# Reshaping a minibinder against a DUF6504 protein

A tryptophan presents its broad indole ring from a β-strand of the target, a DUF6504 domain-containing protein from a Bacillota bacterium. It shares the binding site with acidic side chains, a lysine and a hydrophobic patch.

Target sequence: MTHRVNAPIRVICRGKQPVAFSWGGRLYTIVQVIDSWKEMGEWWEKAPEITVYQVMTDDQGLYELHYQAVGRWILYKIYD

Starting binder, a helical protein of 65 residues: SRALRYLYLDRFKRYLRSQGVDVSKLSDREIARLFVYQMENGGSFVGLNSEYARQAYRLFKKELQ

Structure prediction before any mutation:
Amino acid sequence: MTHRVNAPIRVICRGKQPVAFSWGGRLYTIVQVIDSWKEMGEWWEKAPEITVYQVMTDDQGLYELHYQAVGRWILYKIYD
Amino acid sequence: SRALRYLYLDRFKRYLRSQGVDVSKLSDREIARLFVYQMENGGSFVGLNSEYARQAYRLFKKELQ
Repeated sequence: MTHRVNAPIRVICRGKQPVAFSWGGRLYTIVQVIDSWKEMGEWWEKAPEITVYQVMTDDQGLYELHYQAVGRWILYKIYD
Repeated sequence: SRALRYLYLDRFKRYLRSQGVDVSKLSDREIARLFVYQMENGGSFVGLNSEYARQAYRLFKKELQ
């Protein structure tokens, strides 16, 4: 099951690597980045490049986070 | 876990789109078959060699029997 959330979140990084995020009043510790890649927006939409992170948290949750630029992060999906 | 299965279905759909495949005409079962084929036949995309990808592969194989 997946849930699209598409909500802004705060992410704590070590360098460029996300290591935790807060959402819904909870702190989620990232224990593994399962995969990461860049996606480009469509040229006719003028969408910015994003970096996608699929991550596992210490409670074994699975999430997709998007880094958009200038410290802006989105919790895009929850996998459950 | 089932959550890992959903993550890899989503990830593989994105890979297929990047290769020009119209995934809107494919069911999740067909996507899972292509993933299994890729894993068994030495294909690569980012993430295929992780323990999590191997777990997803085992789940898909079981589901597809």

All structures and effects on binding were computed, reflecting a prediction model's assessment of the interface rather than measurements. Each design was made from and compared with the best so far, called the parent. Replacements were always in the binder.

## 1. Ala3→Lys, Asp10→Glu, Val46→Met and Gly47→Lys

In the first helix, Ala3 rested against target Tyr79 and Asp80. Asp10 formed a salt bridge with target Lys77 and a hydrogen bond with target Tyr79, while loop residues Val46 and Gly47 grazed target Asp35. The design scored far below the parent and could not be placed reliably on the target. Any of the replacements could have been responsible.

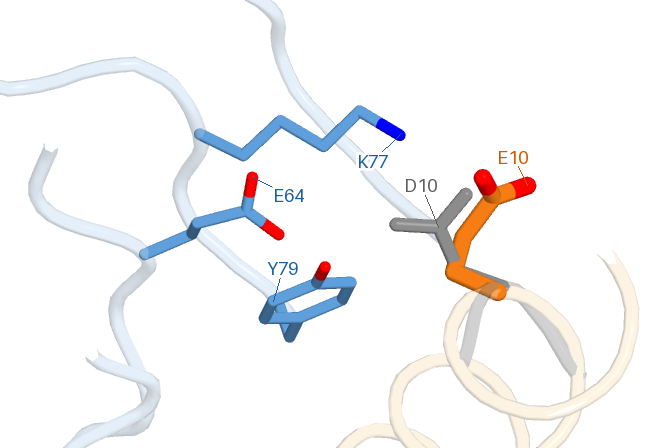
Asp10→Glu laid onto the parent's pose, with the old side chain gray, the new one orange and target Glu64, Lys77 and Tyr79 blue. The close-ups each come from a single predicted structure, whose polar contacts are dashed; the description keeps to bonds found in a majority of the models.

## 2. Val46→Ile

Val46 made only glancing contact with target Asp35. Computed binding was essentially unchanged, and the parent was kept. Isoleucine also just brushed the aspartate, so its extra carbon apparently added little.

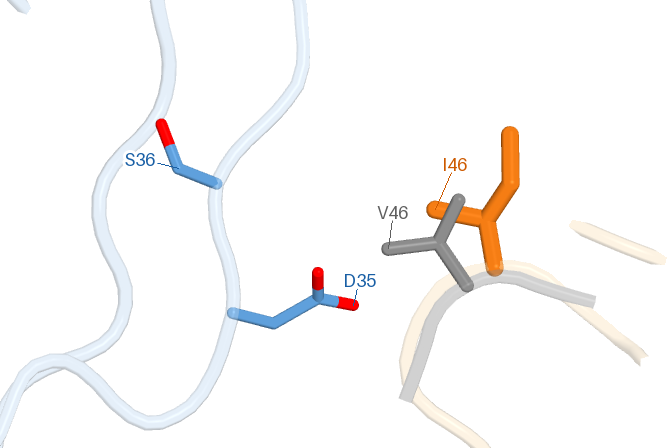
Val46→Ile beside target Asp35 and Ser36.

## 3. Tyr6→Leu, Leu7→Tyr, Asp10→Glu and Val46→Ser

Tyr6 lay against target Met1, and Leu7 nestled among target Ile34, Gln54, Leu62 and Tyr79. Asp10 paired with target Lys77, and Val46 skimmed target Asp35. The modelled interface deteriorated sharply, leaving no dependable pose. Tyrosine may have crowded the largely hydrophobic patch around position 7, though this design also shared Asp10→Glu with the first.

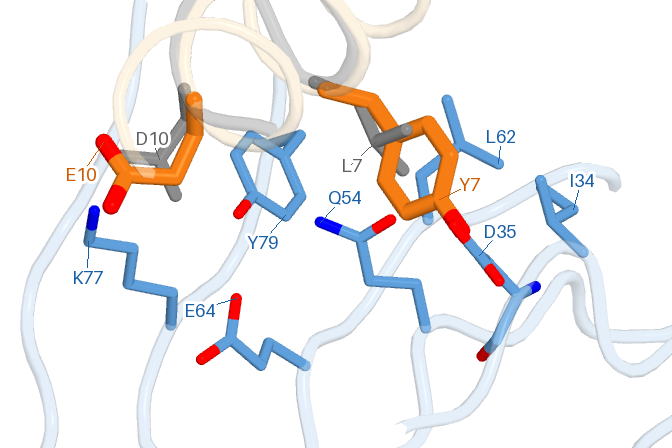
Leu7→Tyr and Asp10→Glu laid onto the parent's pose, near target Ile34, Leu62, Lys77 and Tyr79.

## 4. Tyr6→Pro, Leu7→Phe and Arg14→Asn

Tyr6 touched target Met1, and Leu7 covered the hydrophobic patch. Farther along the helix, Arg14 lay against target Trp37 and formed a salt bridge with target Glu64. Computed binding went down steeply, and the binder's position became uncertain. Proline can disrupt a helix, phenylalanine is bulkier than leucine, and asparagine lacks arginine's reach and charge, so each could have contributed.

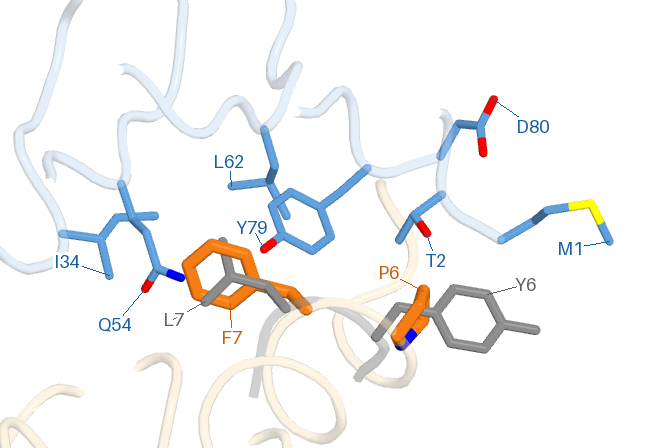
Leu7→Phe and Tyr6→Pro with target Met1, Ile34, Leu62 and Tyr79.

## 5. Asp10→Glu

Asp10 engaged target Lys77 and Tyr79 while sitting near the like charge of target Glu64. With this replacement alone, the modelled interaction got much weaker, and no convincing complex emerged. Glutamate keeps the charge but adds a methylene, which may have pushed the carboxylate past its partners or toward the neighbouring acid. This replacement could by itself explain designs 1 and 3, leaving their other changes unjudged.

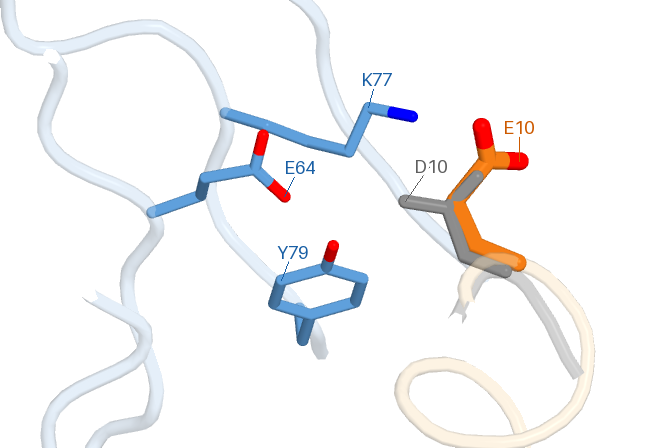
Asp10→Glu among target Glu64, Lys77 and Tyr79.

## 6. Arg14→Phe

Arg14 combined packing against target Trp37 with a charge pair to target Glu64. The design was expected to be a far weaker binder and had no reliable placement. Phenylalanine could in principle cover an indole, but it offers a carboxylate no polar partner, which may have been the problem.

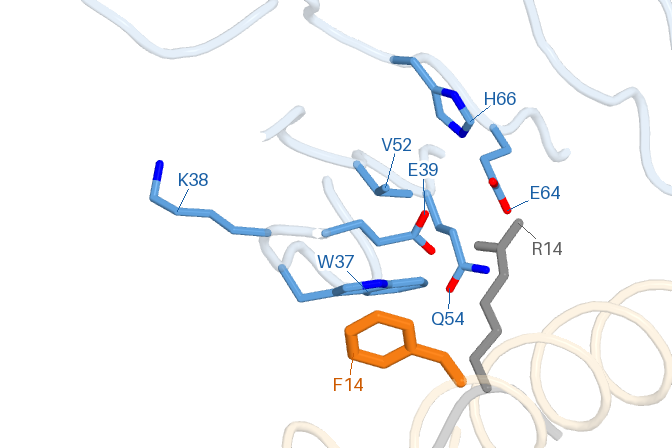
Arg14→Phe near target Trp37, Glu39 and Glu64.

## 7. Tyr52→Phe

Tyr52, in the third helix, leaned on target Gln32, Ile34 and Met56. The modelled interface improved, and this design became the parent. Phe52 now packed against target Asp35, and the backbone of Leu7 gained a hydrogen bond to target Gln54. Removing the hydroxyl may have let the ring shift and the binder settle more comfortably.

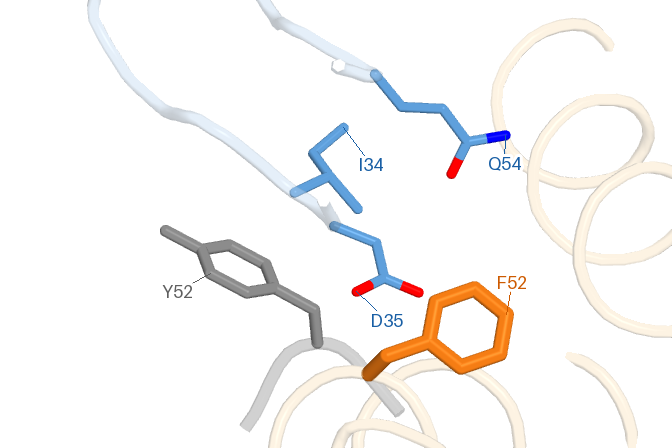
Tyr52→Phe with the old binder laid onto the new pose, beside target Ile34, Asp35 and Gln54.

## 8. Tyr6→Phe, Leu26→Met, Leu48→Ala and Lys62→Glu

Tyr6 contacted target Met1 and loop residue Leu48 brushed target Asp35, whereas Leu26 and Lys62 had no lasting contact with the target. The design scored below the parent. Phe6 and Ala48 kept the same neighbours, but the hydrogen bond from Leu7 to target Gln54 disappeared. A small shift in seating is plausible, though the contacts did not reveal which replacement mattered.

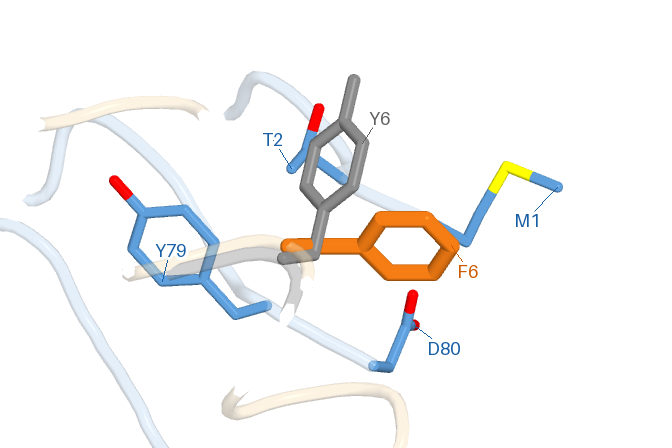
Tyr6→Phe with target Met1, Thr2, Tyr79 and Asp80.

## 9. Arg14→Tyr

In this parent, Arg14 lay on target Trp37 and formed salt bridges with target Glu39 and Glu64. Computed binding held about level, so the parent stayed. Tyr14 packed against those same residues and hydrogen-bonded to target Glu64. Its hydroxyl probably helped offset the lost salt bridges as phenylalanine could not, although the two rings were tried in different parents.

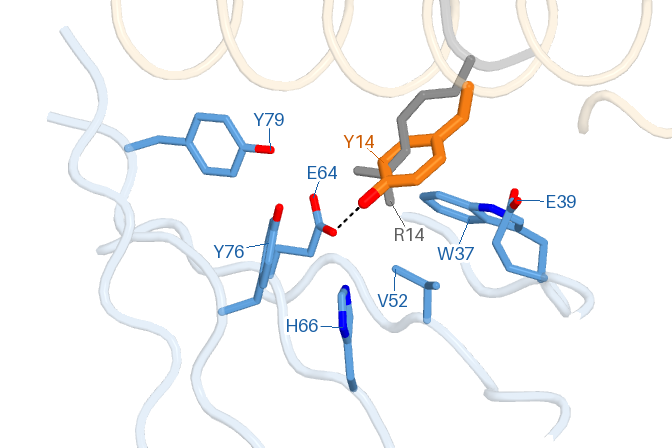
Arg14→Tyr beside target Trp37, Glu39 and Glu64.

## 10. Ala3→Val, Leu4→Arg and Leu7→Met

Ala3 sat against target Tyr79 and Asp80, Leu4 against target Leu62, and Leu7 in the hydrophobic patch. The modelled interaction became much weaker. Met7 preserved leucine's contacts and Val3 additionally reached target Leu62, but Arg4 only skimmed target Ile34, Met56 and Leu62. Trading hydrophobic packing for a charge at position 4 was a likely cost, though crowding by valine could not be excluded.

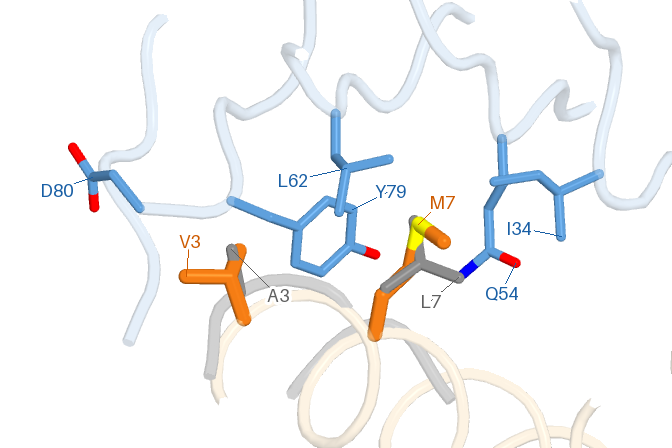
Leu7→Met and Ala3→Val with target Ile34, Leu62, Tyr79 and Asp80.

## 11. Tyr6→Met, Arg11→Leu and Arg14→Val

Tyr6 touched target Met1. Both arginines rested on target Trp37, with Arg11 pairing with target Asp35 and Arg14 with target Glu39 and Glu64. Computed binding dropped a long way, and no trustworthy pose remained. The shorter, nonpolar side chains probably left this acidic stretch without partners.

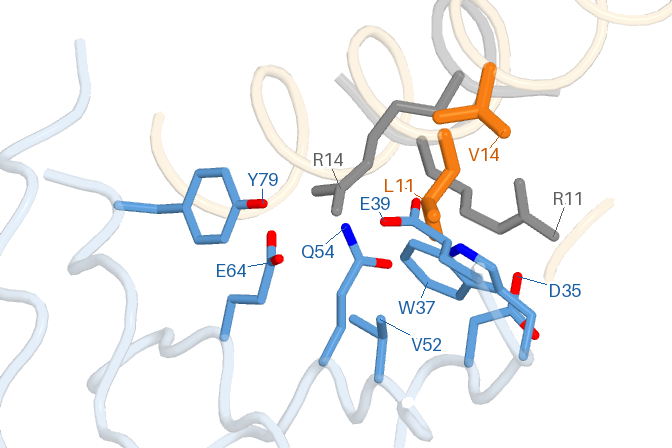
Arg14→Val and Arg11→Leu laid onto the parent's pose, near target Asp35, Trp37, Glu39 and Glu64.

## 12. Leu7→Met

Leu7 packed among target Ile34, Gln54, Leu62 and Tyr79. The design scored about the same as the parent and was not carried forward. Met7 kept the backbone hydrogen bond to target Gln54 and touched target Tyr63 instead of Ile34, which binder Tyr8 now covered. A flexible side chain of similar size seemed to fit equally well, pointing to positions 3 and 4 as the trouble in design 10.

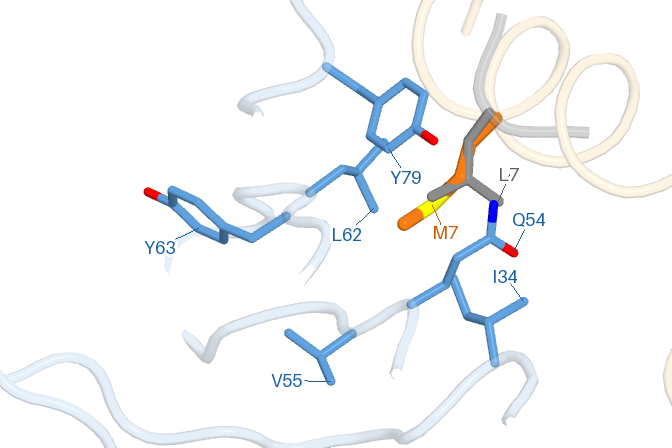
Leu7→Met among target Ile34, Gln54, Leu62, Tyr63 and Tyr79.

## 13. Arg14→Tyr, Gln19→Lys and Gly43→Pro

Arg14 engaged target Trp37, Glu39 and Glu64, while Gln19 in the first helix and Gly43 in a loop had no persistent target partners. Computed binding went up, making this the new parent. Tyr14 repeated its contacts from design 9, Tyr8 met target Ile34, and Phe52 moved from target Asp35 to target Gln32 and Ile34. Because Arg14→Tyr alone had been neutral, the gain probably required at least one of the other replacements. Proline may have stiffened the loop, or lysine may have restored positive charge toward an acidic site.

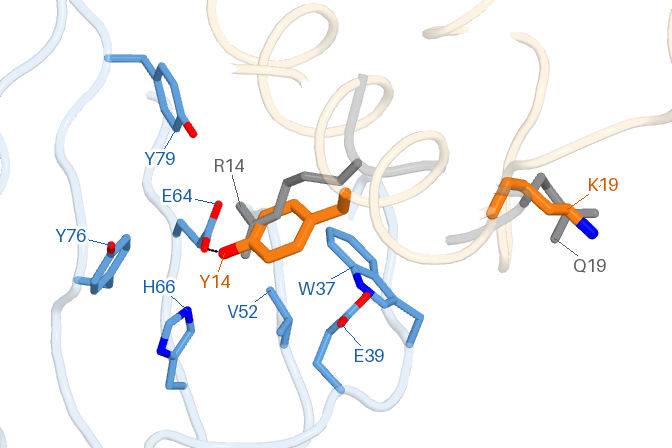
Arg14→Tyr and Gln19→Lys, with target Trp37, Glu39 and Glu64.

## 14. Tyr6→His, Leu7→Met, Lys25→Arg and Val46→Leu

Tyr6 now lay against target Met1, Thr2 and Tyr79, and Leu7 occupied the hydrophobic patch. Val46 grazed target Asp35, while Lys25 made no consistent contact. The modelled interaction got stronger, and all the replacements were carried forward.

His6 hydrogen-bonded to the backbone of target Met1 and Asp80, linking the two ends of the target chain. Leu46 made fuller contact with target Asp35 and Met7 retained leucine's partners, while Arg25 stayed unengaged and Tyr8 lost its packing against target Ile34. Histidine's polar ring and leucine's longer reach were plausible contributors, but neither was tested alone.

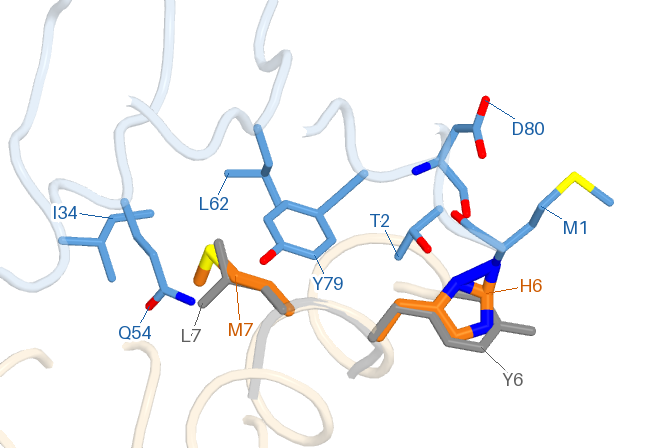
Leu7→Met and Tyr6→His with target Met1, Gln54, Leu62, Tyr79 and Asp80.

## 15. Phe52→Ala

Phe52 covered target Gln32, Ile34 and Met56. The design scored far below the parent, with no well-defined binding pose. A methyl group presumably could not span the surface covered by the ring, which may also have supported the binder's own fold.

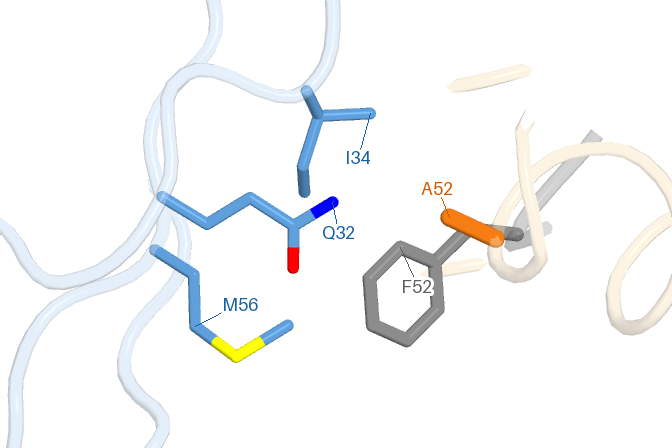
Phe52→Ala facing target Gln32, Ile34 and Met56.

## 16. Tyr8→Glu, Asp10→Glu and Arg11→Lys

Tyr8 lightly touched target Ile34, Asp10 held target Lys77 and Tyr79, and Arg11 contacted target Asp35, Trp37 and Gln54. A much weaker binder was predicted, and its placement was unreliable. Asp10→Glu was the leading suspect given design 5, although a new charge near isoleucine or the loss of arginine's flat guanidinium group could have added to the cost.

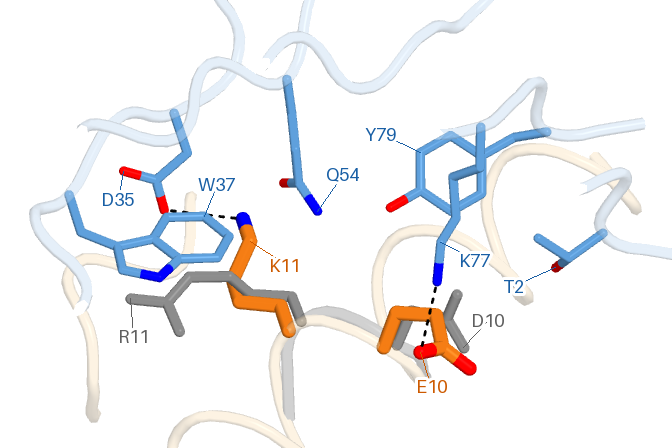
Arg11→Lys and Asp10→Glu near target Asp35, Trp37, Lys77 and Tyr79.

## 17. Arg11→Tyr

Arg11 formed a salt bridge with target Asp35 while lying against target Trp37 and Gln54. The modelled interface deteriorated severely, and no credible pose was found. Tyrosine had stood in for arginine at position 14, but this position apparently needed arginine's charge, its slender shape or both.

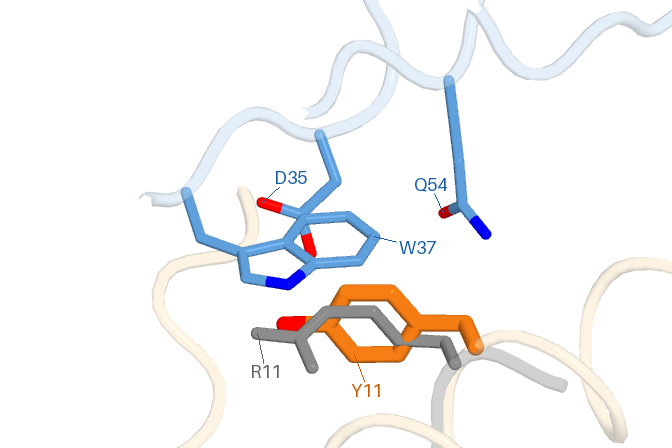
Arg11→Tyr laid onto the parent's pose, beside target Asp35, Trp37 and Gln54.

## What this target wants from a binder

Design 14 was the best overall, with a confidently predicted interface that scored far above the start. It carried Tyr6→His, Leu7→Met, Arg14→Tyr, Gln19→Lys, Lys25→Arg, Gly43→Pro, Val46→Leu and Tyr52→Phe.

Final sequence: SRALRHMYLDRFKYYLRSKGVDVSRLSDREIARLFVYQMENGPSFLGLNSEFARQAYRLFKKELQ

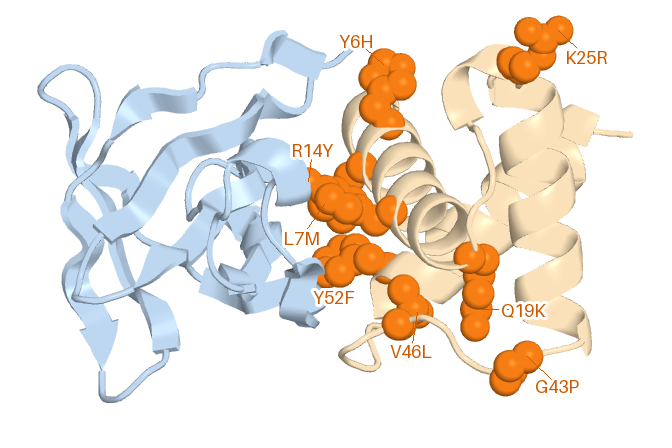
The final complex, with the target pale blue, the binder pale orange and side chains that differ from the start as orange spheres.

The predictions favored a first helix with closely matched polar groups: aspartate at position 10 for target Lys77, and arginine at 11 for target Asp35 and Trp37. Position 14 accepted arginine or tyrosine, each able to pack against target Trp37 while bonding to target Glu64. The hydrophobic patch suited leucine or methionine at 7, alongside Ala3 and Leu4, and histidine at 6 reached the target's backbone in the best design.

Beyond that helix, the models favored phenylalanine at 52 over target Gln32, Ile34 and Met56. The loop of Leu46, Gly47 and Leu48 held target Asp35 through packing and backbone hydrogen bonds.

The predictions argued most clearly against glutamate at 10, tyrosine at 11, phenylalanine at 14 and alanine at 52. A charge at 4, proline at 6 and aromatic rings at 7 also looked unfavorable, though they were only tried alongside other replacements.